The target is the UPF0235 protein GGD90_000738, a bacterial protein.

Target sequence: MAEWLDAVAGGCLLTLHIQPGAKKSEVVGVHGDALKIRLAAPPVDGRANEALIAFLATRLGLPKSALTLKSGQSSRRKRIEVSGAPADAESRLLGG

Starting nanobody, the first template, numbered sequentially from its first residue: QVQLQESGGGLVQAGGSLRLSCAKSGRTSSSYNTGWFRQAPGKEREFVAAIMWSDGSTNYADSVKGRFTILRDKGMNTAYLQMNSLEPEDTAVYYCAAWRLAPDPEDQEDFWGQGTQVTVSS

Co-folded model of the target and the binder:
């Protein structure tokens, strides 16, 4: 199991490193214990967090409300809980 | 606005079967992916199954794989969850969800049903 994806009660928890201000949103790769993601969003806390959740929801095929920002509201290091993450969540996020 | 009409819950003995329905209505509802989440007393809501409306691809939680089947009827704009080999651990309120995925967060919308109780007795 990847260091950036932890099983938790009712789902999984993602540990992410976020770089806003990109031209398009994309997964860069594993960076330390986090998954690095570039976001096509301005570096404004609310906008970046909304864009991140939408990006992840699309990659996972889930509604946005299945994803919750647990920590890192104002930080590039973010933790997001995924309610009932699909069995292939790791490959969906890494593959592309 | 999408509206969801759920049906098919109830009480069943272990080993039995139930079929849940989720009919979508409202403008653009035929473009929304559909699925089920469930919440048992004292537990967090968990994903059960989803079907992508455009291509019919499916995804299942490990705990239900092989026992549950999600199906769509595009003509009736309705999803079905066939639940076989039910166990007491499947007891929960089952919520239908419909969602549209998009690159822009403003274009992504989620809608949830009122929930349907499923109770599996030993």
């Amino acid at each position: 199991m990847a260091e950036w994806l932890d099983a938790v009660a009712g789902g999984c928890l993602l540990t992410l490193h976020i770089q806003p201000g990109a031209k398009k949103s994309e997964v860069v790769g594993v960076h330390g214990d986090a998954l690095k993601i570039r976001l096509a969003a301005p570096p404004v806390d609310g906008r970046a967090n909304e864009a991140l959740i939408a990006f992840l929801a699309t990659r996972l095929g889930l509604p946005k409300s299945a994803l919750t920002l647990k920590s890192g509201q104002s930080s590039r290091r973010k933790r997001i809980e995924v309610s009932g993450a699909p069995a292939d969540a790791e490959s969906r996020l890494l593959g592309g | 606005q999408v509206q969801l009409q759920e049906s098919g819950g109830g009480l069943v003995q272990a080993g039995g079967s139930l079929r849940l329905s989720c009919a979508k209505s409202g403008r653009t509802s035929s473009s929304y992916n559909t699925g089920w989440f469930r919440q048992a007393p004292g537990k967090e809501r968990e994903f059960v199954a989803a079907i992508m409306w455009s291509d019919g691809s499916t995804n299942y939680a490990d705990s239900v794989k092989g026992r549950f089947t999600i199906l769509r009827d595009k003509g009736m704009n309705t999803a079905y969850l066939q639940m076989n080999s039910l166990e007491p651990e499947d007891t929960a309120v089952y919520y239908c969800a419909a969602w549209r995925l998009a690159p822009d967060p403003e274009d992504q919308e989620d809608f949830w049903g009122q929930g349907t109780q499923v109770t599996v007795s030993s």

The structures and the effects on binding described here all come from computation, not experiment, and are best read as reasonable estimates.

The L101R mutant exchanged a greasy side chain in CDR3 for a long, positively charged one. Predicted affinity was essentially unchanged, and the template was kept. In the template, Leu101 packed against Thr58 and Gly61 of the target; Arg101 kept the contact with Thr58 but lost the one with Gly61. Nearby, the binder's Pro105 gained contact with Thr58 and Glu106 with Ala51. The side chain of Gln108 exchanged its hydrogen bond to Thr58 for one to the backbone of Leu62, while Asp110 lost its hydrogen bond to the Ser65 side chain. These gains and losses may roughly have cancelled.

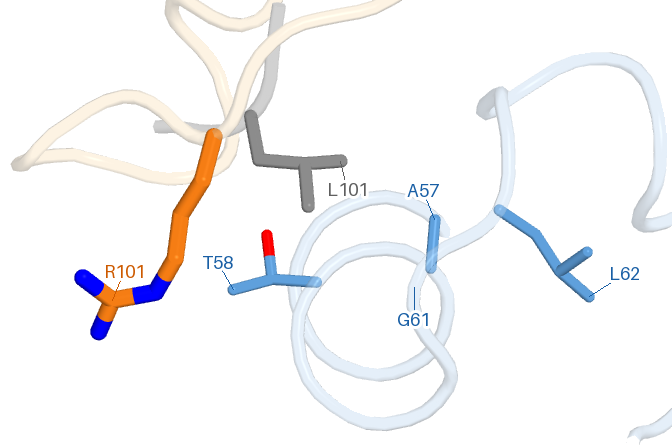
L101R, with the old side chain in gray, the new one in orange and target residues Ala57, Thr58, Gly61 and Leu62 in blue. These views use one predicted model apiece and draw its polar contacts as dashes; the text goes by what most predictions agree on, which may be fewer bonds.

D110M put a flexible, uncharged side chain in place of an acid near the end of CDR3. The mutation was computed to be highly unfavorable, so the template stood. Asp110 had packed against Pro63 and Lys64 of the target, and its side chain had hydrogen-bonded to the backbone of Lys64 and Ser65 and to the Ser65 side chain. The model could not place the methionine mutant reliably, so its own contacts cannot be described. A likely reason for the drop is that methionine has neither the negative charge to suit Lys64 nor the oxygens to replace those hydrogen bonds.

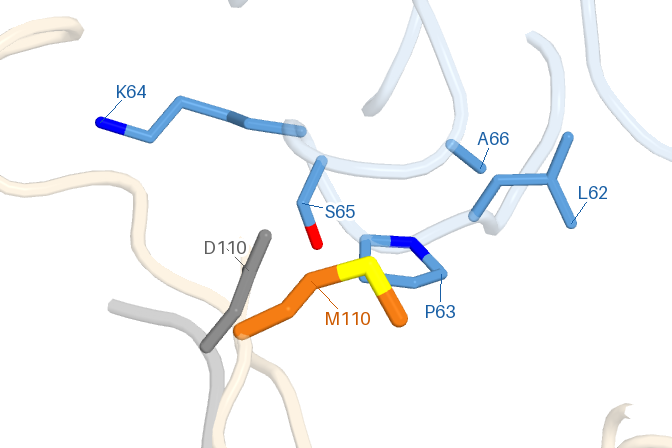
D110M, laid onto the template's pose, with target residues Leu62, Pro63, Lys64, Ser65 and Ala66.

The next mutant combined three CDR3 mutations, W99Y + P105D + Q108N. Together they were predicted to improve binding, and the triple mutant became the new template. Tyr99 kept the side-chain hydrogen bond that Trp99 had made to the backbone of Gly61, along with packing against Leu62 and Pro63, but gave up packing against Gly61. Asp105 had no lasting contact with the target, whereas Pro105 had packed against Ala54 and hydrogen-bonded to Lys64 through its backbone. Asn108 made only slight contact with Lys64, replacing a richer set of contacts from Gln108 to Ala54, Thr58 and Lys64.

The binder also shifted on the target. Its framework residue Phe47 gained contact with Pro63 and Ala66, Phe37 moved from Ala66 to Ser65, and Glu44 was no longer close to the target's like-charged Glu81. Arg45 lost its backbone hydrogen bond to Ser83. The new framework packing may have outweighed the lost CDR3 contacts, but the gain cannot be assigned to any one mutation.

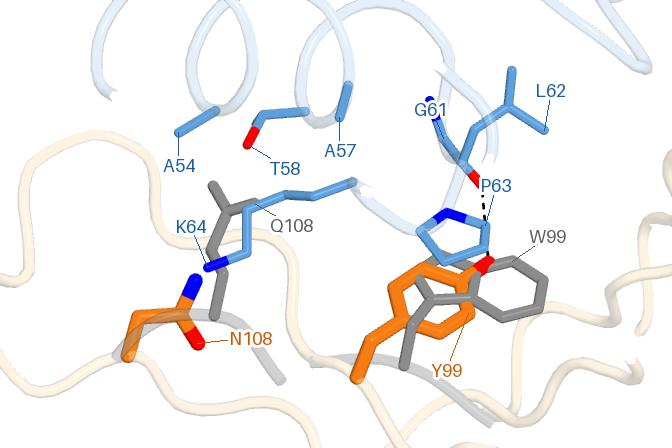
W99Y and Q108N, with target residues Ala54, Ala57, Thr58, Gly61, Leu62, Pro63 and Lys64.

D110E kept the negative charge at position 110 and lengthened the side chain by one carbon. Predicted affinity increased, and the mutant became the template. After the earlier shift, Asp110 had been left with only slight contact with the target's Lys64. Glu110 packed against Lys64 and hydrogen-bonded through its side chain to the backbone of Lys64 and Ser65 and to the side chain of Ser65. Asn108 also gained packing and a hydrogen bond to Lys64. The extra length probably let the acid reach the target again.

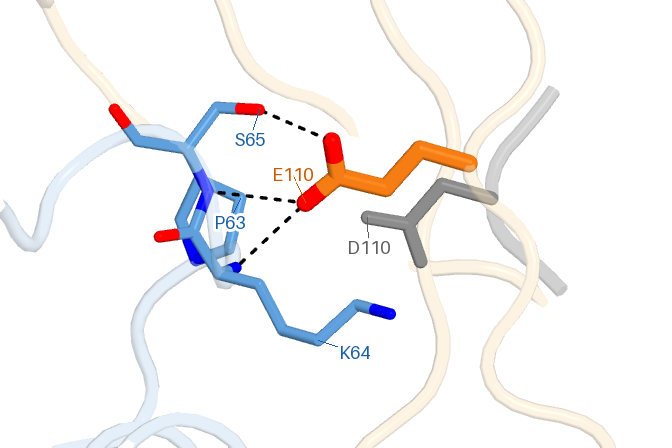
D110E, with target residues Pro63, Lys64 and Ser65.

Y99S + P103I + D105W changed three positions along CDR3. The combination was predicted to impair binding severely, and the template did not change. Tyr99 had supplied a hydrogen bond to the backbone of Gly61 and packing against Leu62 and Pro63; Pro103 had packed against Thr58; Asp105 had no lasting contact. No dependable arrangement was predicted for the mutant. Serine is too small to replace the tyrosine ring, which may have contributed, but the three effects cannot be separated.

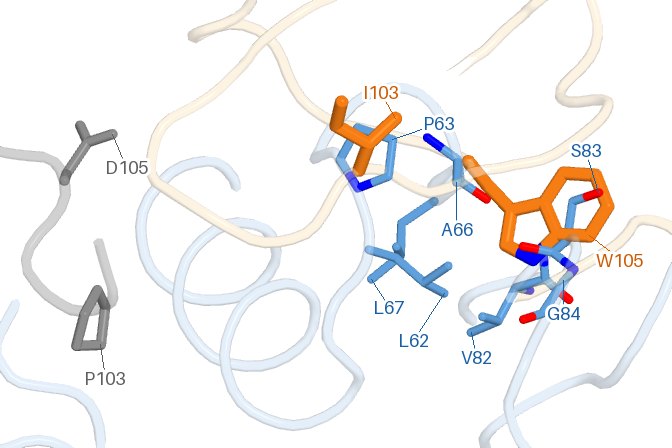
D105W and P103I, laid onto the template's pose, with target residues Leu62, Pro63, Ala66, Leu67, Val82, Ser83 and Gly84.

L101Y + N108R + E110W also altered three CDR3 residues at once. Predicted affinity decreased sharply, and the template was retained. Before the change, Leu101 packed against Thr58 and Gly61, Asn108 met Lys64, and Glu110 held Lys64 and Ser65. The mutant's placement was too uncertain to show what replaced these contacts. Replacing Glu110 with tryptophan removed an acid next to Lys64, and Arg108 brought a positive charge towards that same lysine. Either could have hurt, though this mutant does not show how much each contributed.

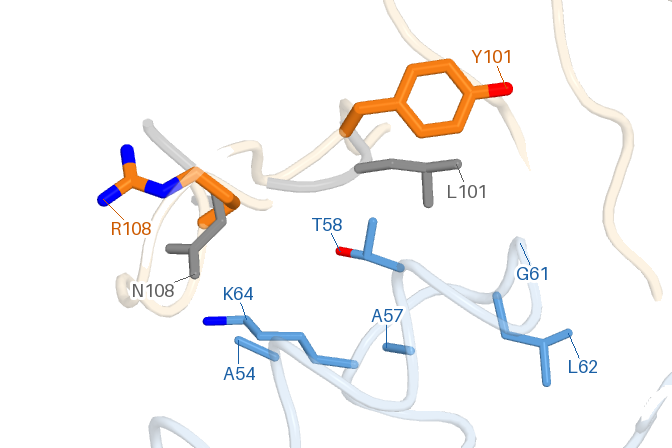
L101Y and N108R, laid onto the template's pose, with target residues Ala54, Ala57, Thr58, Gly61, Leu62 and Lys64.

Y99H exchanged one aromatic ring for a smaller, more polar one. This single mutation was computed to be strongly unfavorable, leaving the template in place. Tyr99 had paired a hydrogen bond to the backbone of Gly61 with packing against Leu62 and Pro63. The model gave no trustworthy pose for the histidine mutant, so the loss cannot be traced to a particular contact. Histidine's more polar ring may simply have suited Leu62 and Pro63 less well.

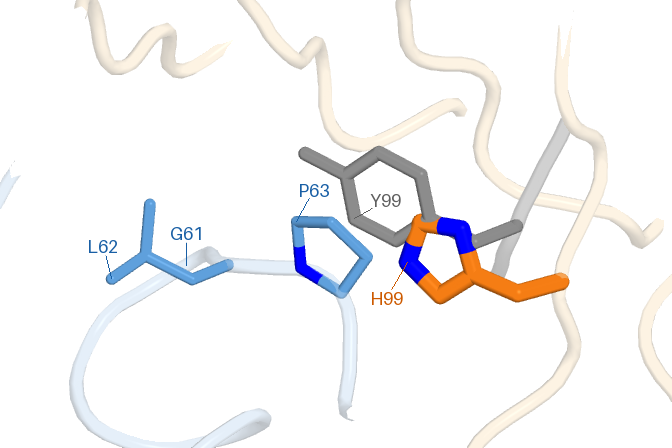
Y99H, with target residues Gly61, Leu62 and Pro63.

A102S added a single hydroxyl group to a small CDR3 residue. Binding was predicted to be about as strong as before, and the template was not replaced. Residue 102 hydrogen-bonded to the target's Thr58 through its own backbone, and did so with either side chain, which probably explains the tolerance. Asp105 gained packing against Ala54 and a salt bridge with Lys64, but these brought no clear predicted benefit.

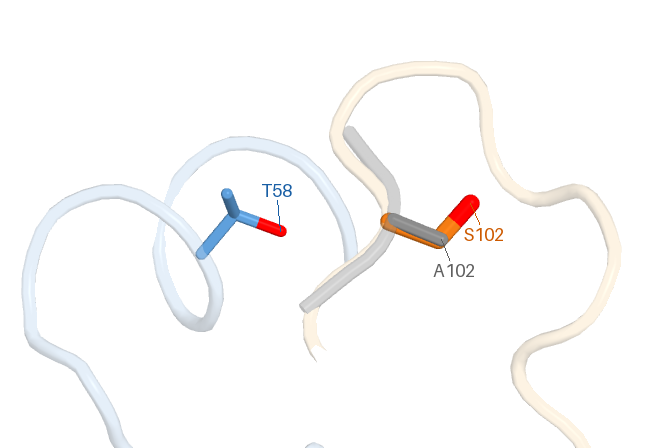
A102S, with target residue Thr58.

N108E placed a longer, negatively charged side chain opposite the target's Lys64. It was predicted to impair binding by a wide margin, and the template remained. Asn108 had packed against Lys64 and hydrogen-bonded to it; Glu108 was left with only a backbone hydrogen bond to that lysine. Its neighbor Glu106 moved into contact with the target's Arg47, Glu50 and Ala51, and Asn59 in CDR2 lost its hydrogen bond to the backbone of Gly84. Crowding Glu106 against the like-charged Glu50 may have been part of the cost.

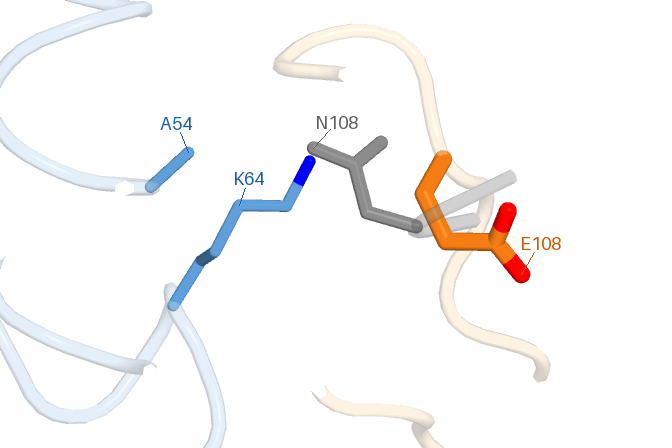
N108E, with target residues Ala54 and Lys64.

E110V replaced the acid at position 110 with a short, branched hydrocarbon. Predicted affinity decreased greatly, and the template was unchanged. Glu110 had packed against Lys64 and hydrogen-bonded to the backbone of Lys64 and Ser65 and to the Ser65 side chain. The valine mutant had no reliable predicted pose, but valine can offer neither the charge nor the hydrogen bonds. The D110M result in the starting design pointed the same way.

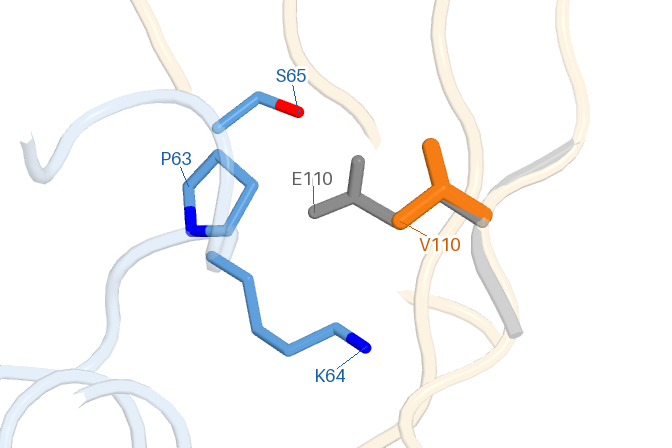
E110V, laid onto the template's pose, with target residues Pro63, Lys64 and Ser65.

Y99W restored the starting design's tryptophan while leaving the rest of the template alone. The mutation was computed to be very unfavorable, so tyrosine stayed. Trp99 packed against Gly61, Leu62 and Pro63 but lacked the hydrogen bond that Tyr99 had made to the backbone of Gly61. The binder shifted as well: Phe47 lost contact with Pro63 and Ala66, Phe37 exchanged Ser65 for Ala66, Asn59 packed against Pro86, and Glu44 again sat close to the target's Glu81. The bulkier ring probably did not fit the template's arrangement.

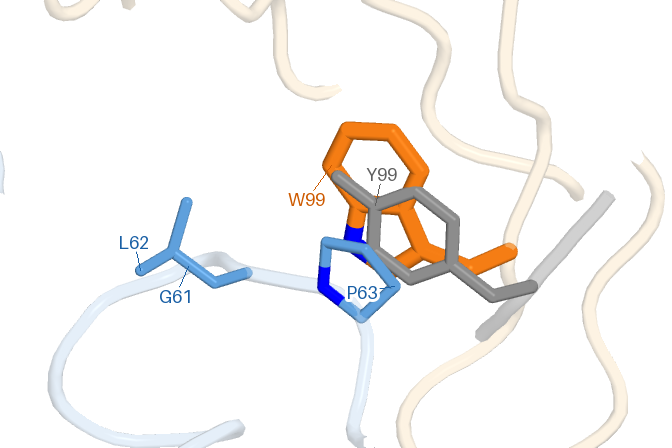
Y99W, with target residues Gly61, Leu62 and Pro63.

A50F introduced a large aromatic ring in CDR2, where Ala50 had made only slight contact with the target's Pro63. It was predicted to impair binding drastically, and the template was kept. The mutant could not be positioned with confidence, so the contacts do not show the cause directly. The likeliest explanation is size, since a phenylalanine needs far more room than an alanine.

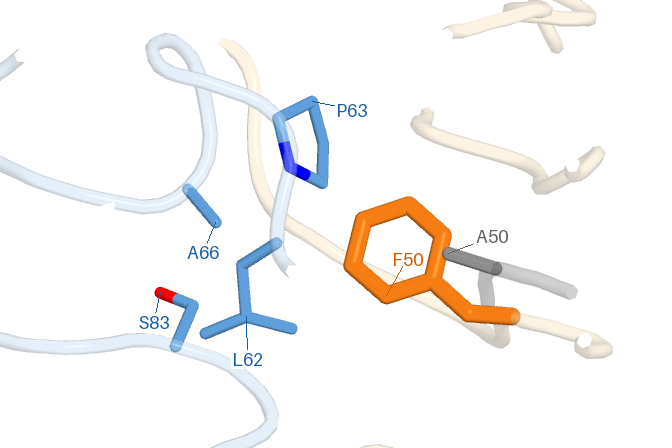
A50F, with target residues Leu62, Pro63, Ala66 and Ser83.

Y99F + L101K + D105G combined three CDR3 mutations. Predicted affinity fell steeply, and the template was carried on. Phe99 still packed against Leu62 and Pro63 but, without tyrosine's hydroxyl, had no hydrogen bond to the backbone of Gly61. Lys101 made only slight contact with Thr58, where Leu101 had packed against both Thr58 and Gly61. Residue 105 had no lasting contact before or after. Ala102 lost its backbone hydrogen bond to Thr58, Pro103 its packing against Thr58, and Asn59 its hydrogen bond to the backbone of Gly84. Asp107 gained a salt bridge with Lys64 and Asn108 gained packing against Ala54, evidently too little to compensate. The share of each mutation remains unknown.

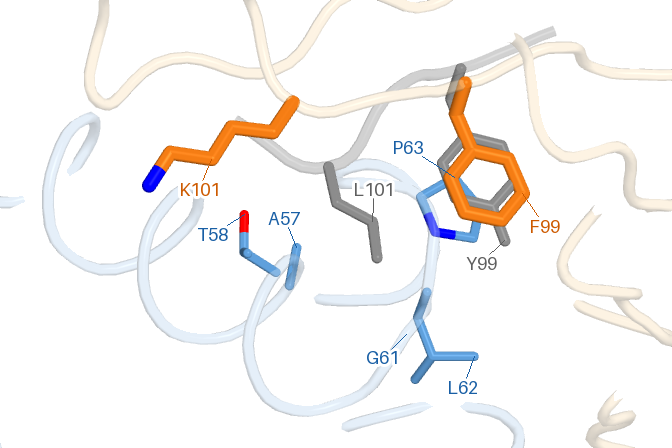
Y99F and L101K, with target residues Ala57, Thr58, Gly61, Leu62 and Pro63.

M52R replaced a CDR2 methionine with a longer, positively charged side chain. It was predicted to improve binding and supplied the next template. Met52 had made only slight contact with Gly61 of the target, whereas Arg52 packed against that glycine and hydrogen-bonded to its backbone through the side chain. Asp105 also formed a salt bridge with Lys64, although Pro103 lost its packing against Thr58 and Asn108 its hydrogen bond to Lys64. The gain probably came from arginine's reach and its ability to hydrogen-bond, which methionine lacks.

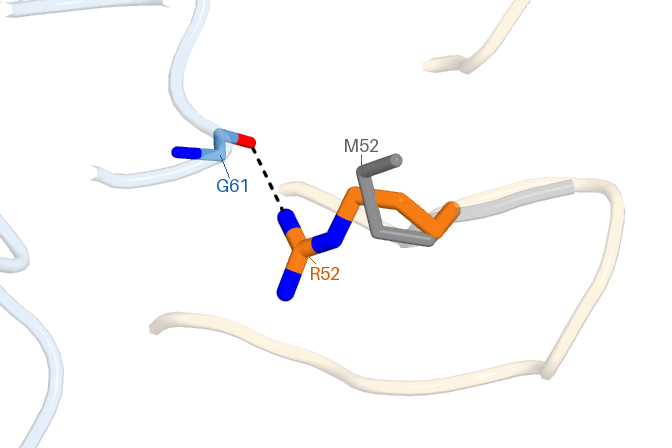
M52R, with target residue Gly61.

A102Y put a large aromatic side chain where the template had a small alanine. The mutation was computed to be unfavorable, and the template held. Ala102 had hydrogen-bonded to Thr58 through its backbone; Tyr102 lost that bond and made only slight contact with the same residue. Asn108 lost its packing against Lys64, and Asp105 moved away from the like-charged Glu50. The bulk of tyrosine probably kept the loop from sitting as closely against Thr58.

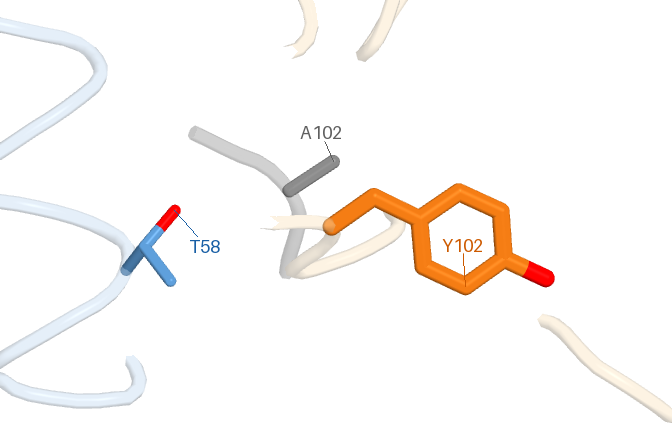
A102Y, with target residue Thr58.

R52M + A102S + P103K joined one CDR2 mutation to two in CDR3. The set was predicted to impair binding severely, and the template was left as it was. Met52 fell back to slight contact with Gly61, losing the hydrogen bond and packing of Arg52. Ser102 kept the backbone hydrogen bond to Thr58, as it had when tested alone. Lys103 made slight contact with Thr58 only, whereas Pro103 had lightly met Ala54 and Phe55 too, and the salt bridge between Asp105 and Lys64 disappeared. Losing Arg52 probably mattered, but how much P103K added is not resolved.

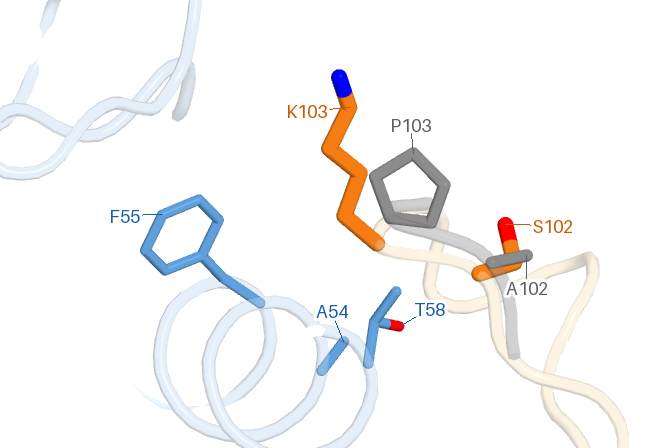
P103K and A102S, with target residues Ala54, Phe55 and Thr58.

The best design overall was therefore the M52R mutant, which also carried W99Y, P105D, Q108N and D110E. It was predicted to bind far better than the starting nanobody.

Final sequence: QVQLQESGGGLVQAGGSLRLSCAKSGRTSSSYNTGWFRQAPGKEREFVAAIRWSDGSTNYADSVKGRFTILRDKGMNTAYLQMNSLEPEDTAVYYCAAYRLAPDDEDNEEFWGQGTQVTVSS

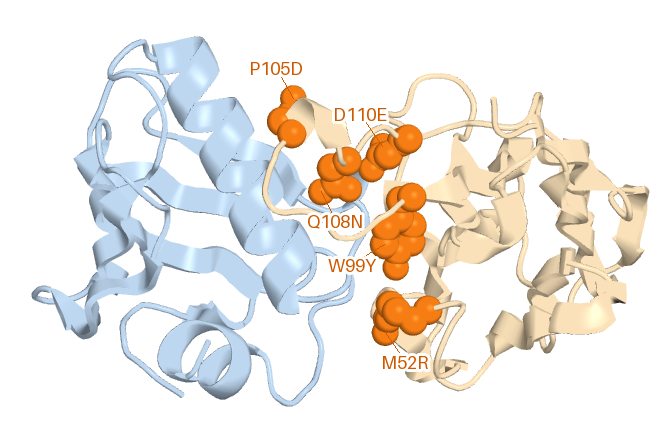
The whole final complex, with the target in pale blue, the binder in pale orange and the side chains that differ from the starting design as orange spheres.

The predictions favor a binder that grips the stretch from Thr58 to Ser65 of this target with a few well-matched side chains. Position 110 calls for an acid, with glutamate favored over aspartate in the shifted pose, because it can serve Lys64 and Ser65 together. Uncharged replacements there were predicted to cost a great deal, both when methionine and valine were tested alone and when tryptophan came with other changes.

Position 99 favors tyrosine, whose ring packs against Leu62 and Pro63 while its side chain hydrogen-bonds to the backbone of Gly61. Histidine and tryptophan were each predicted to be much worse in that setting; serine and phenylalanine also appeared in failing mutants, but alongside other changes. Position 52 favors arginine, which adds a second hydrogen bond to the Gly61 backbone.

Positions 50 and 102 are best kept small. Residue 102 works through its backbone, so serine was tolerated where tyrosine was not. At position 108, asparagine was favored over glutamate, a reminder that adding negative charge near Lys64 does not help everywhere. Leucine at 101 packs well against Thr58 and Gly61; arginine was tolerated there in the starting design, while tyrosine and lysine were tried only in combinations that failed. Aspartate at 105 can pair with Lys64, but its own contribution was never isolated. The framework residues Phe37 and Phe47 add greasy contacts around Pro63, though neither was mutated.

What to avoid, on these predictions, is bulk at positions 50 and 102, loss of the acid at 110, and any exchange at 99 that gives up either the tyrosine's packing or its hydrogen bond.